# Nanobody variants against a DUF2513 protein

The starting design is a 118-residue nanobody modelled against a DUF2513 domain-containing protein from Methylobacteriaceae.

Target sequence: MKRDMDLVRDLLLHIEGLLGRPGTNYLLEGWNDDMRLPGWEPEMVNHHLKMLADGGLIELCRSQPAGTGVMTMGLSWDGRDFLDTVRDPEVWKRTKEGASKMGGWTFGLLKDLGTAYLKHVAKERLGLDL

Starting nanobody: QVQLVESGGGLVQAGGSLRLSCAASGFTSSIKGAAWFRRAPGKEREFVAAITSSGGHTFYTDSVKGRFTISRDHAKNTVSLQMNSLRPEDTAVYYCATAVRHPAFHYWGQGTRVTVSA

Predicted structure:
């Protein structure tokens, strides 16, 4: 199943929006009503939830369901940092364009590109000459 | 107010069975899902089984799959965990939990003790 950069960001935004203090246990599974994301098939959501877990962007509970689904306590520190880097839509657009030119992507590549473009966009909005 | 009350715990020999029940009361919104968690002495609480209200989907941790069955009785507003082929490592306090608005388990019972002797 092919990875989608937009679903990664959409999932991180969705998980951030879940109500609860750190340590709250969430069962995330693409077929659950609260995880039905407009425009995304539940199976794609499940695949990307696994990717987020494997990449350390969400903090896993000790015990996991067999098969599909993820028990998580929410975004990890790395997940929050990644999301903040690419949160701005203009930064995200440029990050995706840069990653596409590389013929593939990792969370590390997206983070590095996002950091560079975040600085550029912030400079434009603050009106800095140099 | 909102209450979850577990029952059905006890002492049982390895290979035996127990059925846990969780009665839910005081909720003003639909329960989106229910789950059982357990805490063994000296260990962190861990997920055991869950059931969603949509489609009746069930989830189990690997160590209990095929032995435990979670079910829901809408008429009695209860959630049950049928535990078969019990093993000493299943010894724990079992907690019922529910999710209402989000996939978060916000409401928890006080727990029921299950002891499985060798």
């Amino acid at each position: 199943m092919k990875r989608d950069m937009d679903l990664v960001r959409d999932l991180l935004l969705h998980i951030e929006g879940l109500l609860g203090r750190p340590g709250t246990n969430y069962l995330l599974e693409g077929w659950n009503d609260d995880m039905r994301l407009p425009g995304w098939e539940p199976e794609m959501v499940n695949h990307h939830l696994k990717m987020l877990a494997d990449g350390g962007l969400i903090e896993l509970c000790r015990s996991q369901p067999a098969g599909t689904g993820v028990m998580t306590m929410g975004l990890s520190w790395d997940g929050r940092d990644f999301l903040d880097t690419v949160r701005d839509p203009e930064v995200w657009k440029r990050t995706k364009e840069g990653a596409s030119k590389m013929g593939g992507w990792t969370f590390g590549l997206l983070k590095d590109l996002g950091t560079a473009y975040l600085k550029h966009v912030a400079k434009e909005r603050l009106g800095l000459d140099l | 107010q909102v209450q979850l009350v577990e029952s059905g715990g006890g002492l049982v020999q390895a290979g035996g069975s127990l059925r846990l029940s969780c009665a839910a009361s005081g909720f003003t919104s639909s329960i989106k899902g229910a789950a059982w968690f357990r805490r063994a002495p000296g260990k962190e609480r861990e997920f055991v089984a869950a059931i969603t209200s949509s489609g009746g989907h069930t989830f189990y941790t690997d160590s209990v799959k095929g032995r435990f069955t979670i079910s829901r009785d809408h008429a009695k507003n209860t959630v049950s965990l049928q535990m078969n082929s019990l093993r000493p490592e299943d010894t724990a306090v079992y907690y019922c939990a529910t999710a209402v608005r989000h996939p978060a388990f916000h409401y928890w019972g006080q727990g029921t003790r299950v002891t499985v002797s060798a």

The nanobody sits across target loops and strands. Its framework residues F37 and F47 meet target M71, while F47, Y60, T61 and D62 follow the target's S63–A66 loop. CDR2 faces target L27, E29 and W31, and CDR3 forms backbone hydrogen bonds with target N25 and L27.

All structures and changes in binding described here are predicted, not measured. Numbering is sequential along each chain and follows no antibody scheme.

## 1. K32Y

Q: What does K32Y do in the nanobody's CDR1?

A: Predicted binding is essentially unchanged. The lysine only grazes target D34, and tyrosine finds no lasting partner, so little seems to be at stake. The starting nanobody remains the working design.

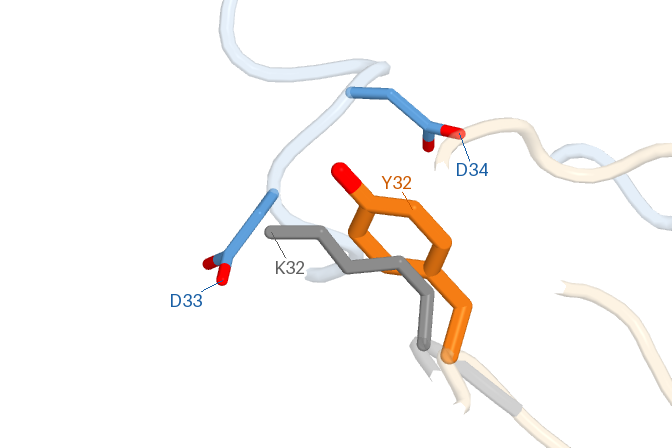
K32Y near target D33 and D34, with the old side chain gray, the new one orange and target residues blue. The close-ups each come from a single predicted structure, whose polar contacts are dashed; the text counts only contacts that most of the models share.

## 2. H57R

Q: How does H57R fare in CDR2?

A: It brings a large predicted gain. Histidine rests against target W31, whereas arginine forms a salt bridge with target E29 and a hydrogen bond to N32. Its reach and positive charge probably suit this acidic loop. Nanobody E46 also gains contact with target R62 and S63. H57R joins the working design.

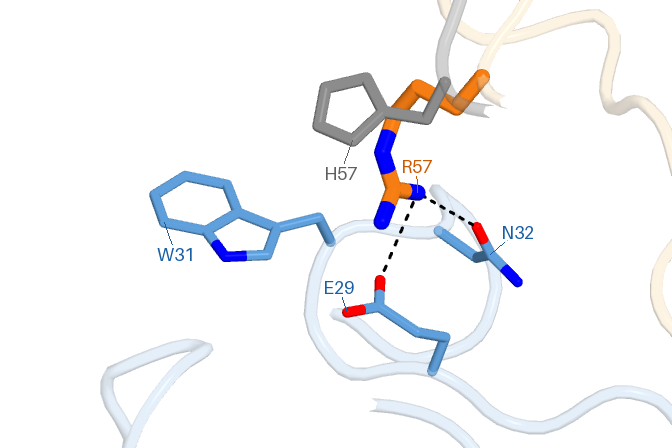
H57R with target E29, W31 and N32.

## 3. F59V

Q: What about F59V, further along CDR2?

A: The calculation strongly disfavors it. Phenylalanine lies against target L27, E29 and P65, a surface that valine may be too short to cover. The mutant cannot be reliably placed on the target.

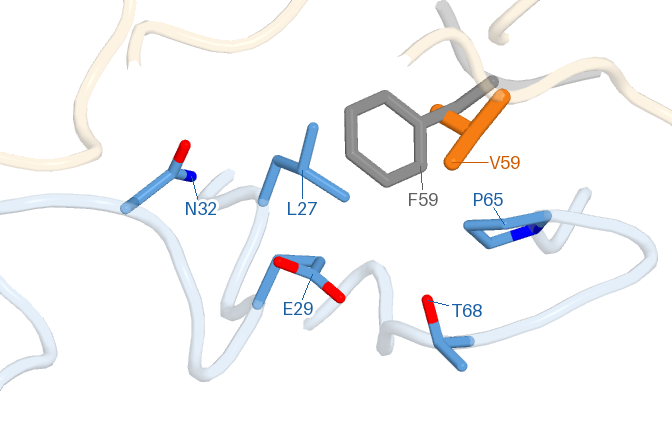
F59V with target L27, E29 and P65.

## 4. R57Y

Q: How does R57Y compare with the working design?

A: It is far inferior by the score, and its placement is uncertain. Tyrosine can form hydrogen bonds but cannot replace the salt bridge to target E29, a likely reason for the loss.

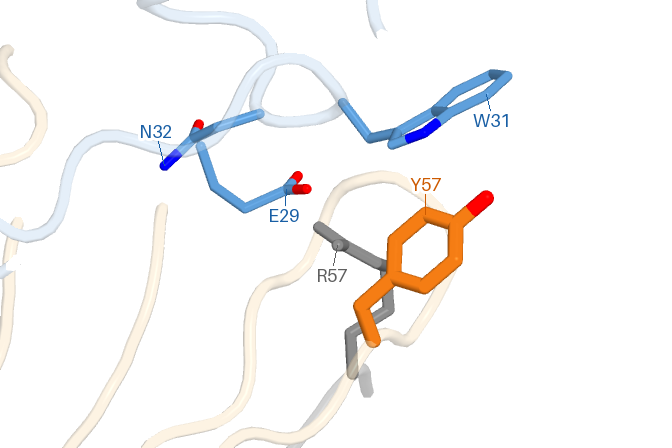
R57Y beside target E29, W31 and N32.

## 5. A104Q

Q: What follows from A104Q in CDR3?

A: Binding is predicted to diminish sharply. Alanine's methyl group sits against Y26 on a target strand. The longer, polar glutamine may not fit there, though no dependable binding mode emerges to show this.

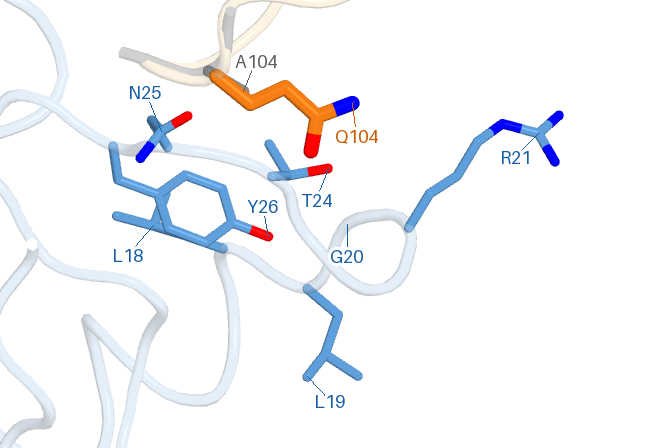
A104Q near target L19, T24, N25 and Y26.

## 6. A104Y

Q: And A104Y, which puts a ring at that position?

A: It gives a large predicted loss. Tyrosine could in principle stack with target Y26, which alanine touches, but the mutant has no well-defined placement. Excess bulk is again a plausible cause.

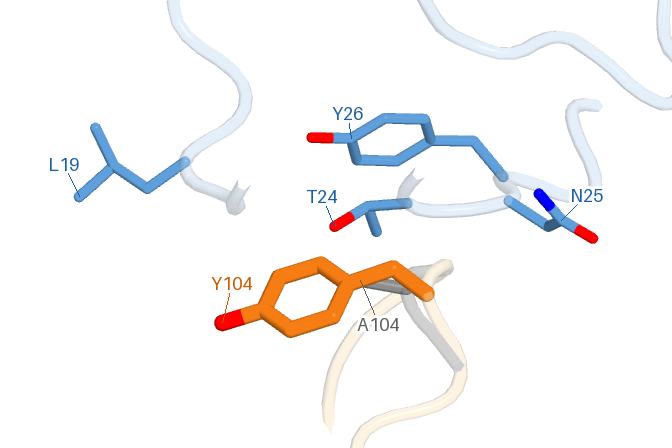
A104Y with target L19, T24, N25 and Y26.

## 7. S54H + R57L

Q: What happens with S54H + R57L in CDR2?

A: The pair is heavily disfavored by the calculation. Serine's hydrogen bond to target D33 gives way to a glancing histidine contact. Leucine merely brushes target E29, W31 and N32, without arginine's polar bonds, and nanobody E46 loses target R62. The missing bonds probably matter, but neither mutation's share is isolated.

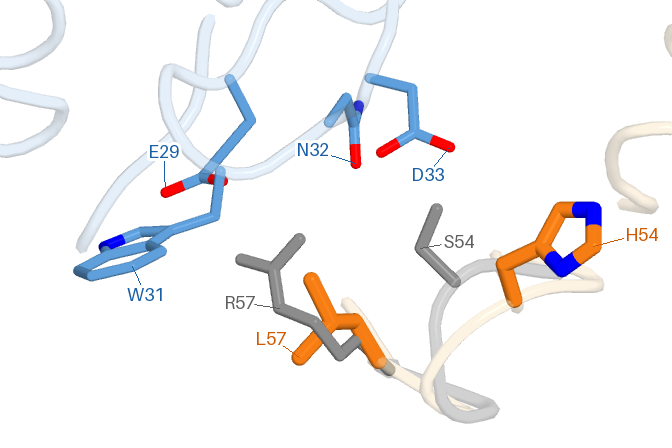
S54H + R57L with target E29, W31, N32 and D33.

## 8. R101Y + H106I

Q: How does CDR3 respond to R101Y + H106I?

A: The mutant is much inferior by the score. Nanobody R101 only skims target L19, as H106 does target L19, G20 and T24. These light contacts do not explain the result, and the mutant's own contacts are unresolved.

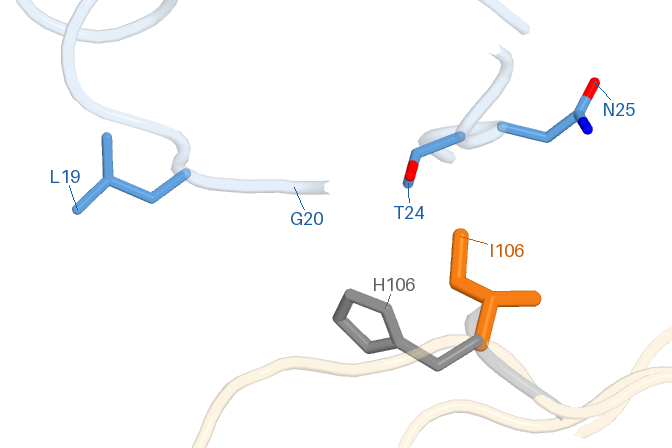
H106I laid onto the working design's pose, near target L19, G20 and T24.

## 9. A104F

Q: What is the effect of A104F?

A: It is predicted to diminish binding greatly. Phenylalanine touches target L19 and T24 as well as Y26, and nanobody R57 gains target W31. However, nanobody F105 loses its backbone hydrogen bond with target N25, R57 its bond to target N32, and E46 its contact with target R62. The ring appears to fit only by unsettling the surrounding interface.

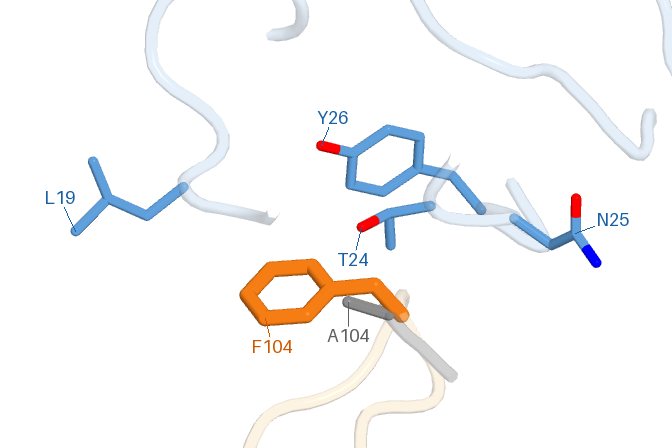
A104F among target L19, T24, N25 and Y26.

## 10. R57K + F105G

Q: Where does R57K + F105G stand?

A: It shows a steep predicted loss, with no trustworthy placement. Lysine keeps the charge facing target E29 but lacks arginine's broad hydrogen-bonding group. Glycine removes the CDR3 ring that meets target L27 and M71, and may loosen the backbone paired with target N25. Either mutation could be responsible.

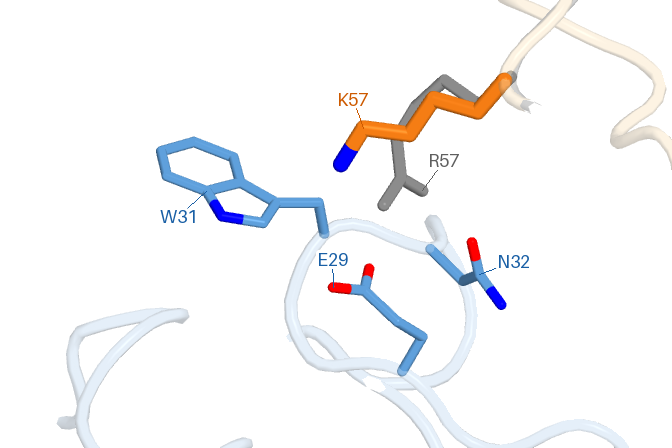
R57K laid onto the working design's pose, beside target E29, W31 and N32.

## 11. H102Y + F105L

Q: What does H102Y + F105L do in CDR3?

A: The calculation disfavors it by a wide margin. Nanobody H102 lies against target N32 and D34, where tyrosine may be too large. Leucine may cover target L27 and M71 less well than F105 does. Without a settled complex, both ideas remain tentative.

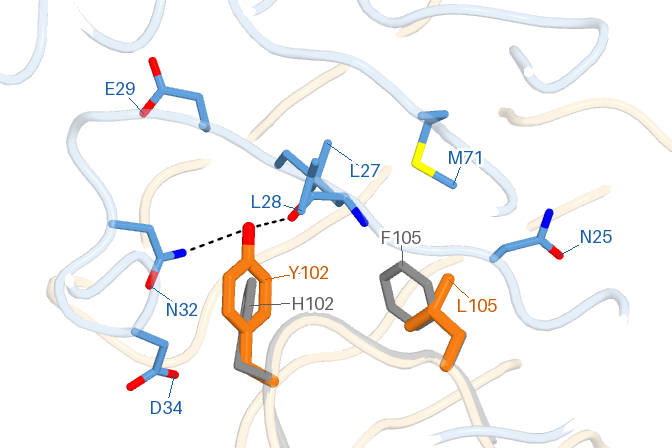
H102Y + F105L with target L27, N32, D34 and M71.

## 12. S54R + R57P

Q: How is S54R + R57P rated?

A: It is far inferior by the score and yields no reliable binding mode. Arginine at 54 might attract target D33, serine's hydrogen-bond partner. Proline, however, cannot reproduce R57's bonds to target E29 and N32, and may distort CDR2.

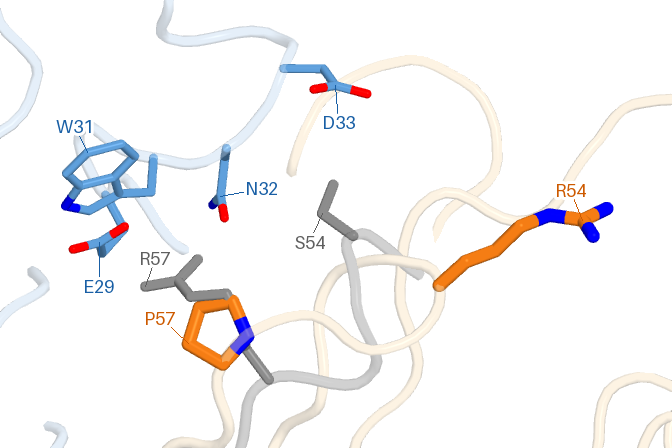
S54R + R57P near target E29, N32 and D33.

## 13. R101G

Q: What comes of R101G in CDR3?

A: The result is a predicted loss. Arginine makes only faint contact with target L19, and glycine has no steady partner. Elsewhere, nanobody P103 loses its backbone bond with target L27, R57 its bond to target N32, and E46 its contact with target R62. A more flexible CDR3 could account for these indirect effects.

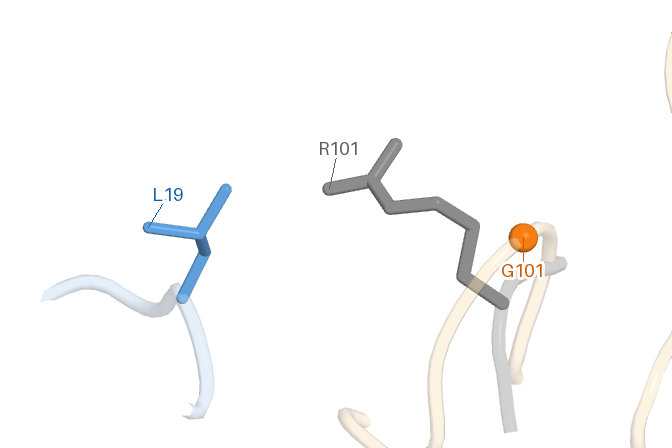
R101G beside target L19.

## 14. A50F + R57H

Q: What does A50F + R57H do in CDR2?

A: It is predicted to diminish binding severely, leaving the placement uncertain. Returning to histidine gives up the salt bridge to target E29, which could suffice to explain the loss. Alanine hardly reaches target L27, and the effect of enlarging it cannot be separated out.

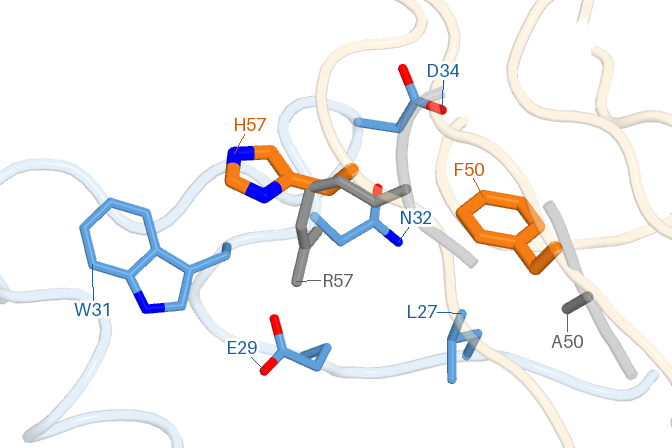
A50F + R57H with target L27, E29, W31 and N32.

## 15. P103Y + H106D

Q: How does P103Y + H106D fare in CDR3?

A: It is predicted to boost binding greatly. Tyrosine keeps proline's backbone bond with target L27 and its contact with D34, while trading packing against L18, Y26 and L28 for L27 and N32. Where histidine made only light contact, D106 lies against target R21 and hydrogen-bonds with R21 and T24.

Nanobody K32 also gains a salt bridge to target D33, R57 meets target W31, and H102 meets target L18. The added polar bonds plausibly seat the loops better, though neither mutation can be credited alone. Both enter the working design.

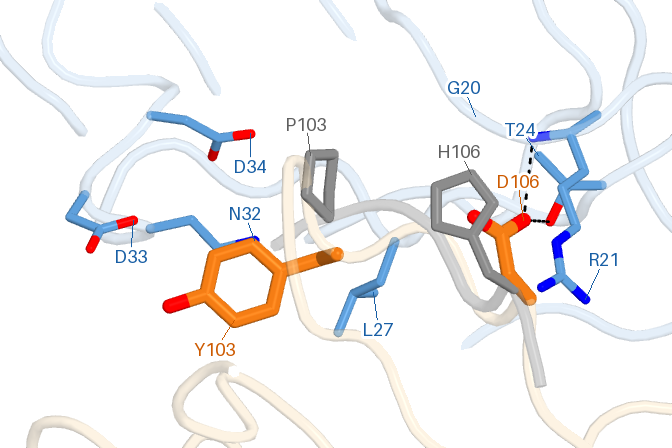
P103Y + H106D with target R21, T24, L27, N32 and D34.

## What this target wants

The best design overall is H57R + P103Y + H106D, which has a confidently modelled interface and a large predicted gain over the start.

Final nanobody: QVQLVESGGGLVQAGGSLRLSCAASGFTSSIKGAAWFRRAPGKEREFVAAITSSGGRTFYTDSVKGRFTISRDHAKNTVSLQMNSLRPEDTAVYYCATAVRHYAFDYWGQGTRVTVSA

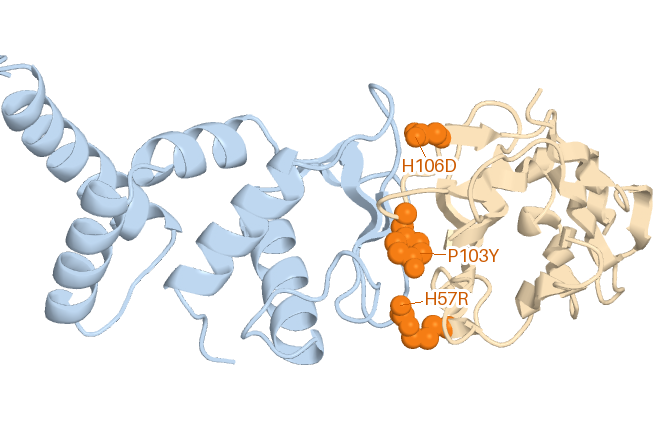
The final complex, with the target pale blue, the nanobody pale orange and the side chains of H57R, P103Y and H106D as orange spheres.

In CDR2, the predictions favor arginine at nanobody position 57, facing target E29 and N32, and a large hydrophobic ring at 59, over target L27. In CDR3, they favor backbone pairing with target N25 and L27, a small residue at 104, and Y103 together with D106.

Nanobody F37, F47 and F105 surround target M71 in the model, while framework residues E44, E46, F47 and Y60–D62 hold the target's R62–A66 loop. None of these is varied alone, so their roles rest on modelled contacts.

The predictions argue against histidine or tyrosine at 57, valine at 59, bulk at 104 and glycine at 101. Extra side-chain contact appears to be a poor trade when it costs the hydrogen bonds that align the nanobody with the target.